Redesigning an antibody against a PTS EIIA domain

The starting design was an antibody Fv that lay across two helices and a neighbouring strand of its target, a PTS EIIA type-4 domain-containing protein from Loigolactobacillus. All structures and binding effects described here were model predictions, and experiments might show something different.

Target sequence: MNVGIVVVAHTKEMAVGLAKTLQHIAPQLSVTAAGGDSKNNVGTSMARIETAFKANLATELMVFYDFGSARRNIELAAAFGEKNVYIYDAAFTEGACRAATMLQAGKPQQEINQALQKLMIKAQQ

Starting design: VH: QVELVQSGAEVKKPGESLKISCKGSGYTYPNSASGWVRQAPGKGLEWMGIITLSDGVTRYSPSFQGQVTISADKSISTAYLQWSSLKASDTAMYYCARKVNSPGERLSVYWGQGTLVTVSS VL: DIALTQPASVSGSPGQSITISCTGTSSNVGGYYGVSWYQQHPGKAPKLMIYENSVRASGVSNRFSGSKSGNTASLTISGLQAEDEADYYCSSKDDIHKSRVFGGGTKLTVL

With each chain numbered sequentially, rather than by an antibody scheme, CDR-H2 covered the target helix bearing R72, E75, L76 and F80. CDR-H3 followed the loop at target G81 into the strand carrying N84 and Y86. The light chain faced a charged patch that included target E50, K54 and E82. Each variant was compared with its parent, the best design up to that point.

1. The first substitution, heavy-chain D55Y, replaced an aspartate that formed a salt bridge with target R72. It was expected to help, and the variant became the parent. The tyrosine lay against target R72 and E75, suggesting that a broad, neutral ring suited this mixed-charge surface better than an acid.

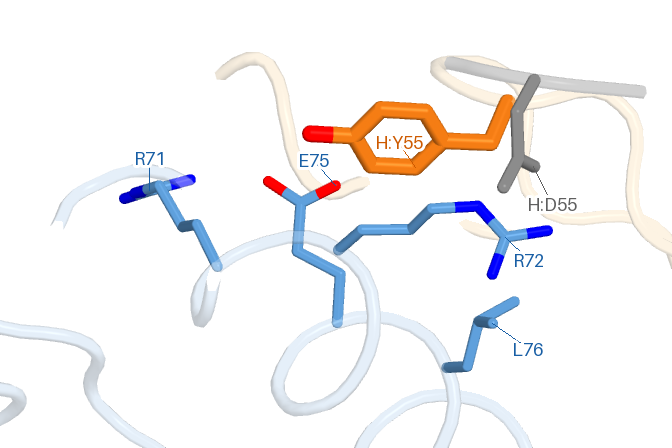
Heavy-chain D55Y beside target R71, R72, E75 and L76, with the old side chain gray, the new one orange and target residues blue. These views use one predicted model apiece and draw its polar contacts as dashes; a bond that most other predictions lack is treated as absent in the text.

2. Heavy-chain N101Q and P103F changed an asparagine hydrogen-bonded to the backbone of target V85 and a proline that grazed target Y86 and N113. The pair was expected to hurt and was dropped. The glutamine kept the backbone bond and the phenylalanine reached target Q109, so the contacts offered no clear explanation.

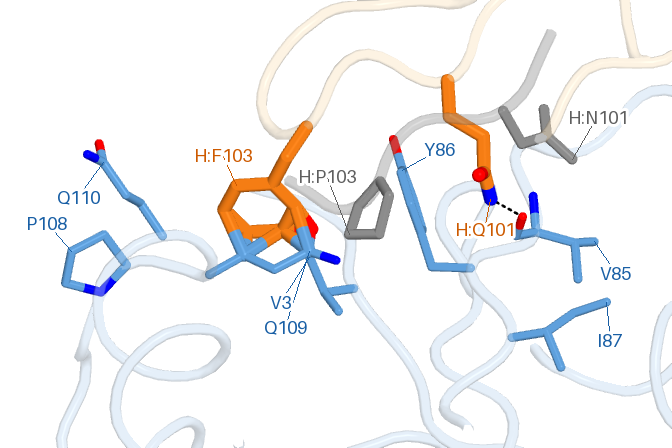
Heavy-chain N101Q and P103F near target V85, Y86 and Q109.

3. Heavy-chain R106P and light-chain G34Y altered residues that only brushed target N84 and E82, respectively. Together they were expected to hurt, so the parent stood. The new tyrosine rested on target E82 and K83, but heavy-chain E105 lost its backbone bond to target Y86, and light-chain packing against target K54 and T59 thinned. Introducing proline or removing glycine may have strained the loops.

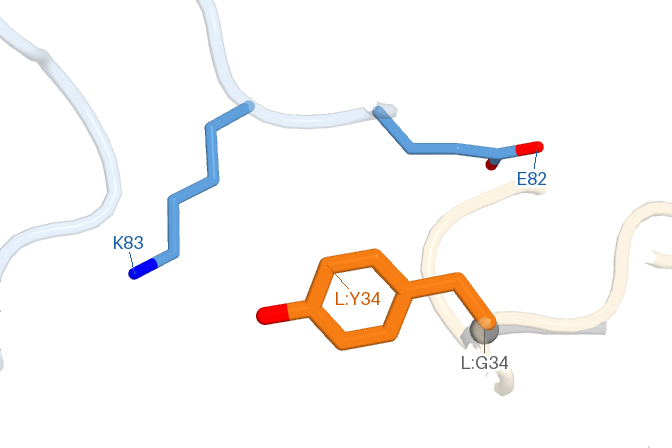
Light-chain G34Y by target E82 and K83, with the old binder laid onto the new pose.

4. This variant combined heavy-chain S54R, S102V and L107Q with light-chain Y32G. The serines had skimmed target E75 and Y86, while the leucine leaned on target N84 and the tyrosine on target K54. The set was expected to help, and all four were carried forward. Heavy-chain R54 formed a salt bridge with target E75, though close to the like-charged R71, and heavy-chain Q107 added a hydrogen bond to the backbone of target E82. The valine and glycine made little contact. Glutamine plausibly suited that polar loop better than leucine, but its contribution was not isolated.

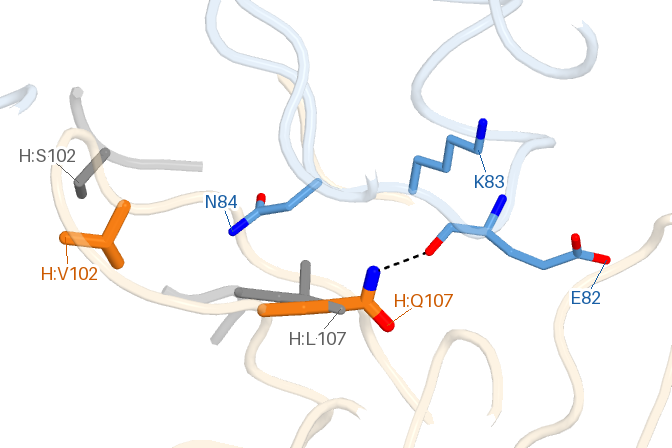
Heavy-chain L107Q and S102V with target E82, K83 and N84.

5. Heavy-chain K99D and R106H came with light-chain R100L. The lysine had hydrogen-bonded to the backbone of target A78 and G81, the heavy-chain arginine touched target M1, and the light-chain arginine paired with target E82. These substitutions were expected to hurt badly and were discarded. The complex could no longer be modelled with confidence. A likely cause was the loss of positive charge facing target E82 and the carbonyls at the helix end, which an aspartate would repel.

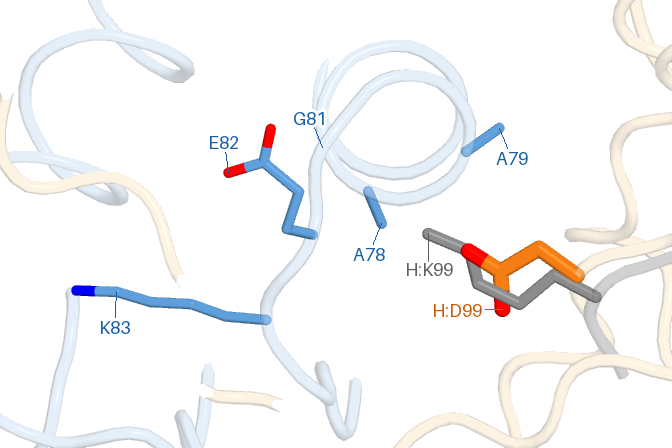
Heavy-chain K99D near target A78, A79, G81 and E82, with the variant laid onto the parent's pose.

6. Next came heavy-chain G104K, E105D and R106K with light-chain Y33L. The glycine had grazed target Y86, the glutamate made backbone hydrogen bonds with target N84 and Y86, and the arginine and tyrosine touched target M1 and K54. Expected to hurt, the combination was left behind. The leucine still met target K54, but the three heavy-chain residues made faint contact at most, so a looser hold on the strand may have contributed.

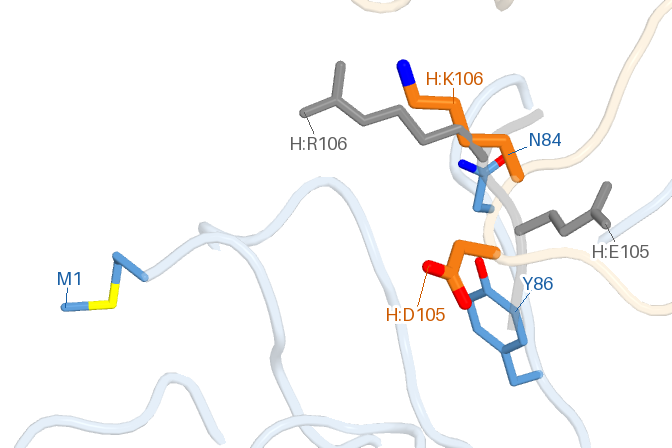
Heavy-chain E105D and R106K with target M1, N84 and Y86.

7. Heavy-chain E105L and light-chain G31Y both changed residues making backbone hydrogen bonds, the former with target N84 and Y86, the latter with target K54. Little difference was expected, and the parent stayed. The bonds to target Y86 and K54 survived, and the tyrosine added packing against that lysine. Backbone contacts probably left these positions fairly tolerant of other side chains.

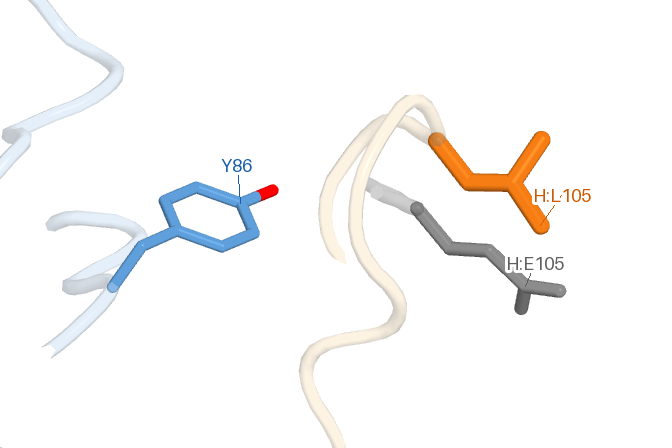
Heavy-chain E105L beside target Y86.

8. Heavy-chain R54G removed the arginine that paired with target E75 next to R71. This was expected neither to help nor to hurt, and the arginine was retained. The glycine hardly reached the target, while heavy-chain N31, T52 and Y55 gained hydrogen bonds and heavy-chain E105 lost its bonds to the strand. The salt bridge seemed dispensable, perhaps because nearby repulsion offset it.

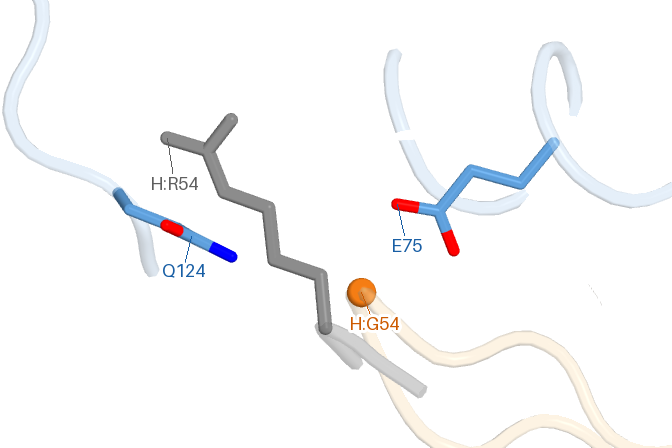
Heavy-chain R54G near target E75 and Q124, with the old binder laid onto the new pose.

9. Heavy-chain Y55R, N101S and G104A were tried together. The tyrosine had covered target R72, E75 and L76, also hydrogen-bonding to E75, while the other two only brushed the strand. The changes were expected to hurt, and none was kept. The serine bonded to the backbone of target V85 and the alanine met target Q110. The arginine paired with target E75 but sat close to R72, so repulsion and the missing ring may have outweighed those gains.

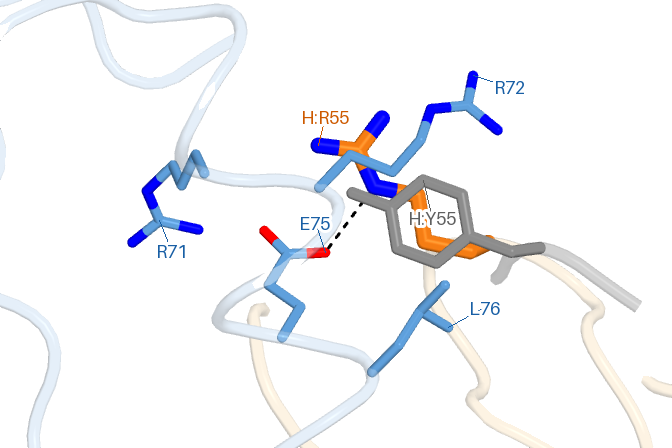
Heavy-chain Y55R among target R71, R72, E75 and L76.

10. Heavy-chain Y55S and K99W replaced that same tyrosine and the lysine bonded to the backbone of target A78 and G81. This pair was expected to hurt severely, leaving the parent in place. The serine hydrogen-bonded to target R72 and E75 without the ring's packing, and the tryptophan found no lasting contact. Two anchors had probably been weakened at once.

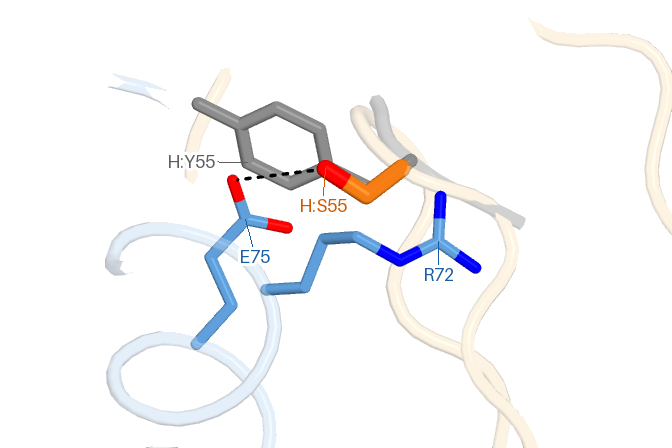
Heavy-chain Y55S by target R72 and E75, with the old binder laid onto the new pose.

11. Light-chain G31E put an acid where glycine had made a backbone hydrogen bond with target K54. Binding was expected to stay about the same, and the substitution was not adopted. The glutamate kept that bond and added a salt bridge to the same lysine, which may only have repaid the cost of shedding water.

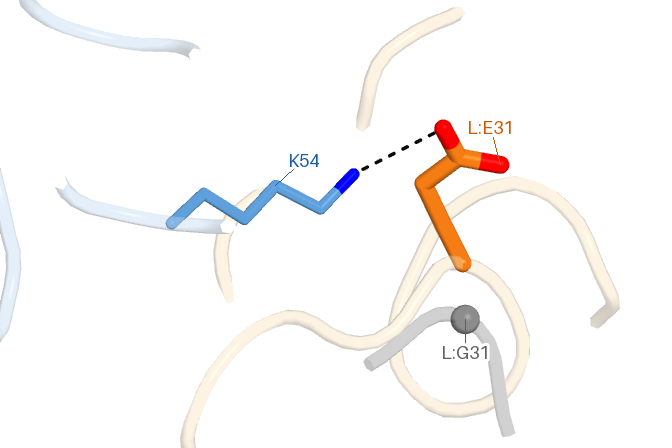
Light-chain G31E beside target K54.

12. Heavy-chain Y55D and Q107L, with light-chain G32Y, restored three starting residues. In the parent, the tyrosine covered the helix, the glutamine bonded to the backbone of target E82, and the glycine grazed target K54. Reverting was expected to hurt, so the parent remained. The aspartate regained its salt bridge with target R72 but lay near the like-charged E75, and the leucine lost the backbone bond. Renewed tyrosine packing on target K54 apparently could not compensate.

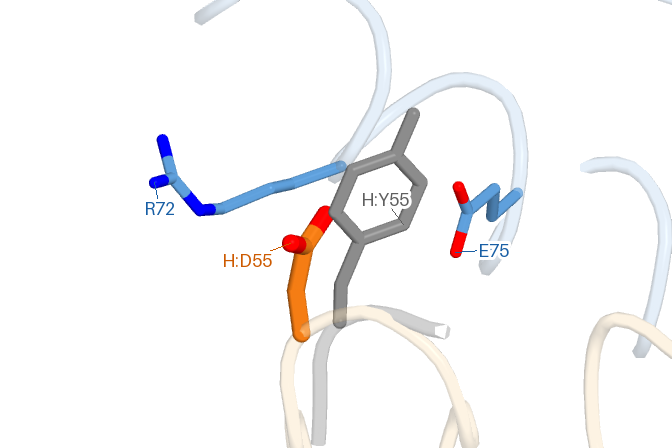
Heavy-chain Y55D near target R72 and E75, with the old binder laid onto the new pose.

13. Heavy-chain V102R, P103F and Q107K changed two residues that skimmed target Y86 and the glutamine contacting target E82 and N84. The trio was expected to help and gave the new parent. The phenylalanine nestled against target Y86, Y88, Q109 and N113, while the lysine kept the backbone bond to target E82 and added a salt bridge. The arginine stayed peripheral. Aromatic packing and charge pairing were both plausible causes, although the same phenylalanine had sat differently in the unfavorable variant 2.

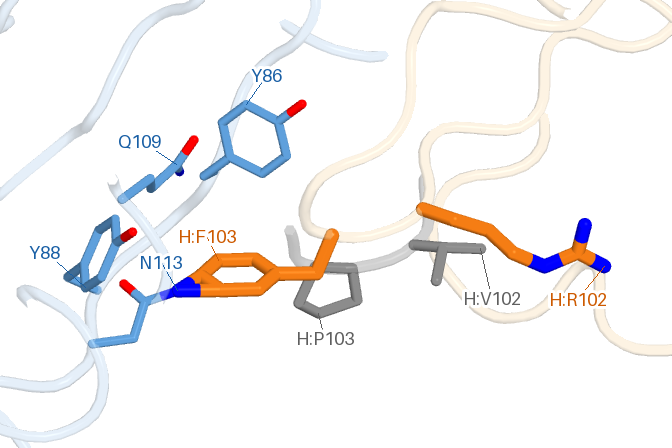
Heavy-chain P103F and V102R with target Y86, Y88, Q109 and N113.

14. Heavy-chain R54Y and N101Q replaced the arginine paired with target E75 and an asparagine loosely touching target K83, N84 and V85. They were expected to hurt and were set aside. The tyrosine lay on target R71, E75 and Q124, and the glutamine bonded to the backbone of target V85. However, the antibody shifted, and heavy-chain Y55 lost its hydrogen bond to target E75 and its packing on L76, which probably cost more than was gained.

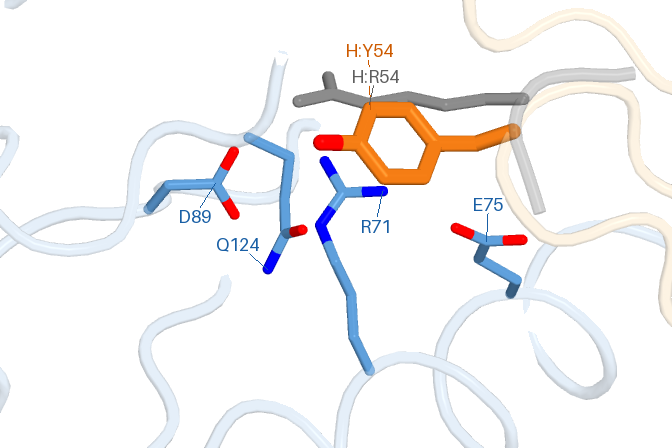
Heavy-chain R54Y near target R71, E75, D89 and Q124, with the old binder laid onto the new pose.

15. Heavy-chain N101Q was paired with light-chain K98D, changing the same lightly engaged asparagine and a lysine with no consistent target contact. Together they were expected to help, and both were kept. The glutamine bonded to the backbone of target V85 and heavy-chain R106 settled against target N84, although heavy-chain F103 and E105 lost some contacts. The aspartate found no steady partner. A longer-range charge effect was possible, but the contacts did not explain the gain.

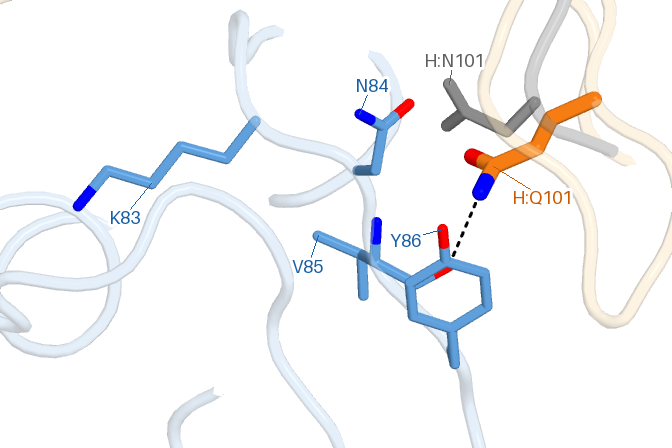
Heavy-chain N101Q alongside target K83, N84, V85 and Y86.

Variant 15 was the best design overall and was predicted to bind far better than the start, with a confidently modelled interface. It carried heavy-chain S54R, D55Y, N101Q, S102R, P103F and L107K, plus light-chain Y32G and K98D.

Final design: VH: QVELVQSGAEVKKPGESLKISCKGSGYTYPNSASGWVRQAPGKGLEWMGIITLRYGVTRYSPSFQGQVTISADKSISTAYLQWSSLKASDTAMYYCARKVQRFGERKSVYWGQGTLVTVSS VL: DIALTQPASVSGSPGQSITISCTGTSSNVGGGYGVSWYQQHPGKAPKLMIYENSVRASGVSNRFSGSKSGNTASLTISGLQAEDEADYYCSSKDDIHDSRVFGGGTKLTVL

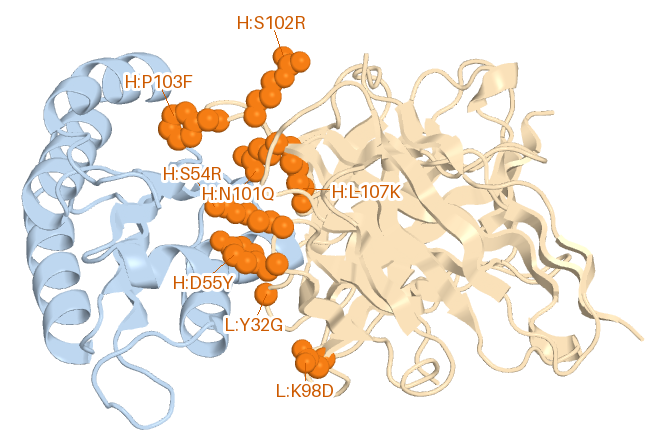
The whole final complex, with the target pale blue, the binder pale orange and side chains that differ from the start as orange spheres.

The predictions favored a binder that covered the target helix from R72 to F80 and offered positive charge to the loop beyond it. Tyrosine at heavy-chain 55 had the clearest support, beside heavy-chain I50, T52 and V57 on the hydrophobic patch of target L76 and F80. At the loop, the favored arrangement had heavy-chain K99 donating hydrogen bonds to the target backbone, with heavy-chain K107 and light-chain R100 pairing with target E82. Along the strand, heavy-chain Q101 supplied an amide for the backbone of target V85 and heavy-chain F103 a ring for target Y88, though both appeared in unfavorable variants too. Evidence for the loop and strand positions came only from combined substitutions.

The predictions disfavored variants with a small or charged residue at heavy-chain 55 and, most strongly, those that replaced heavy-chain K99. Extra salt bridges from heavy-chain 54 or light-chain 31 were expected to add little.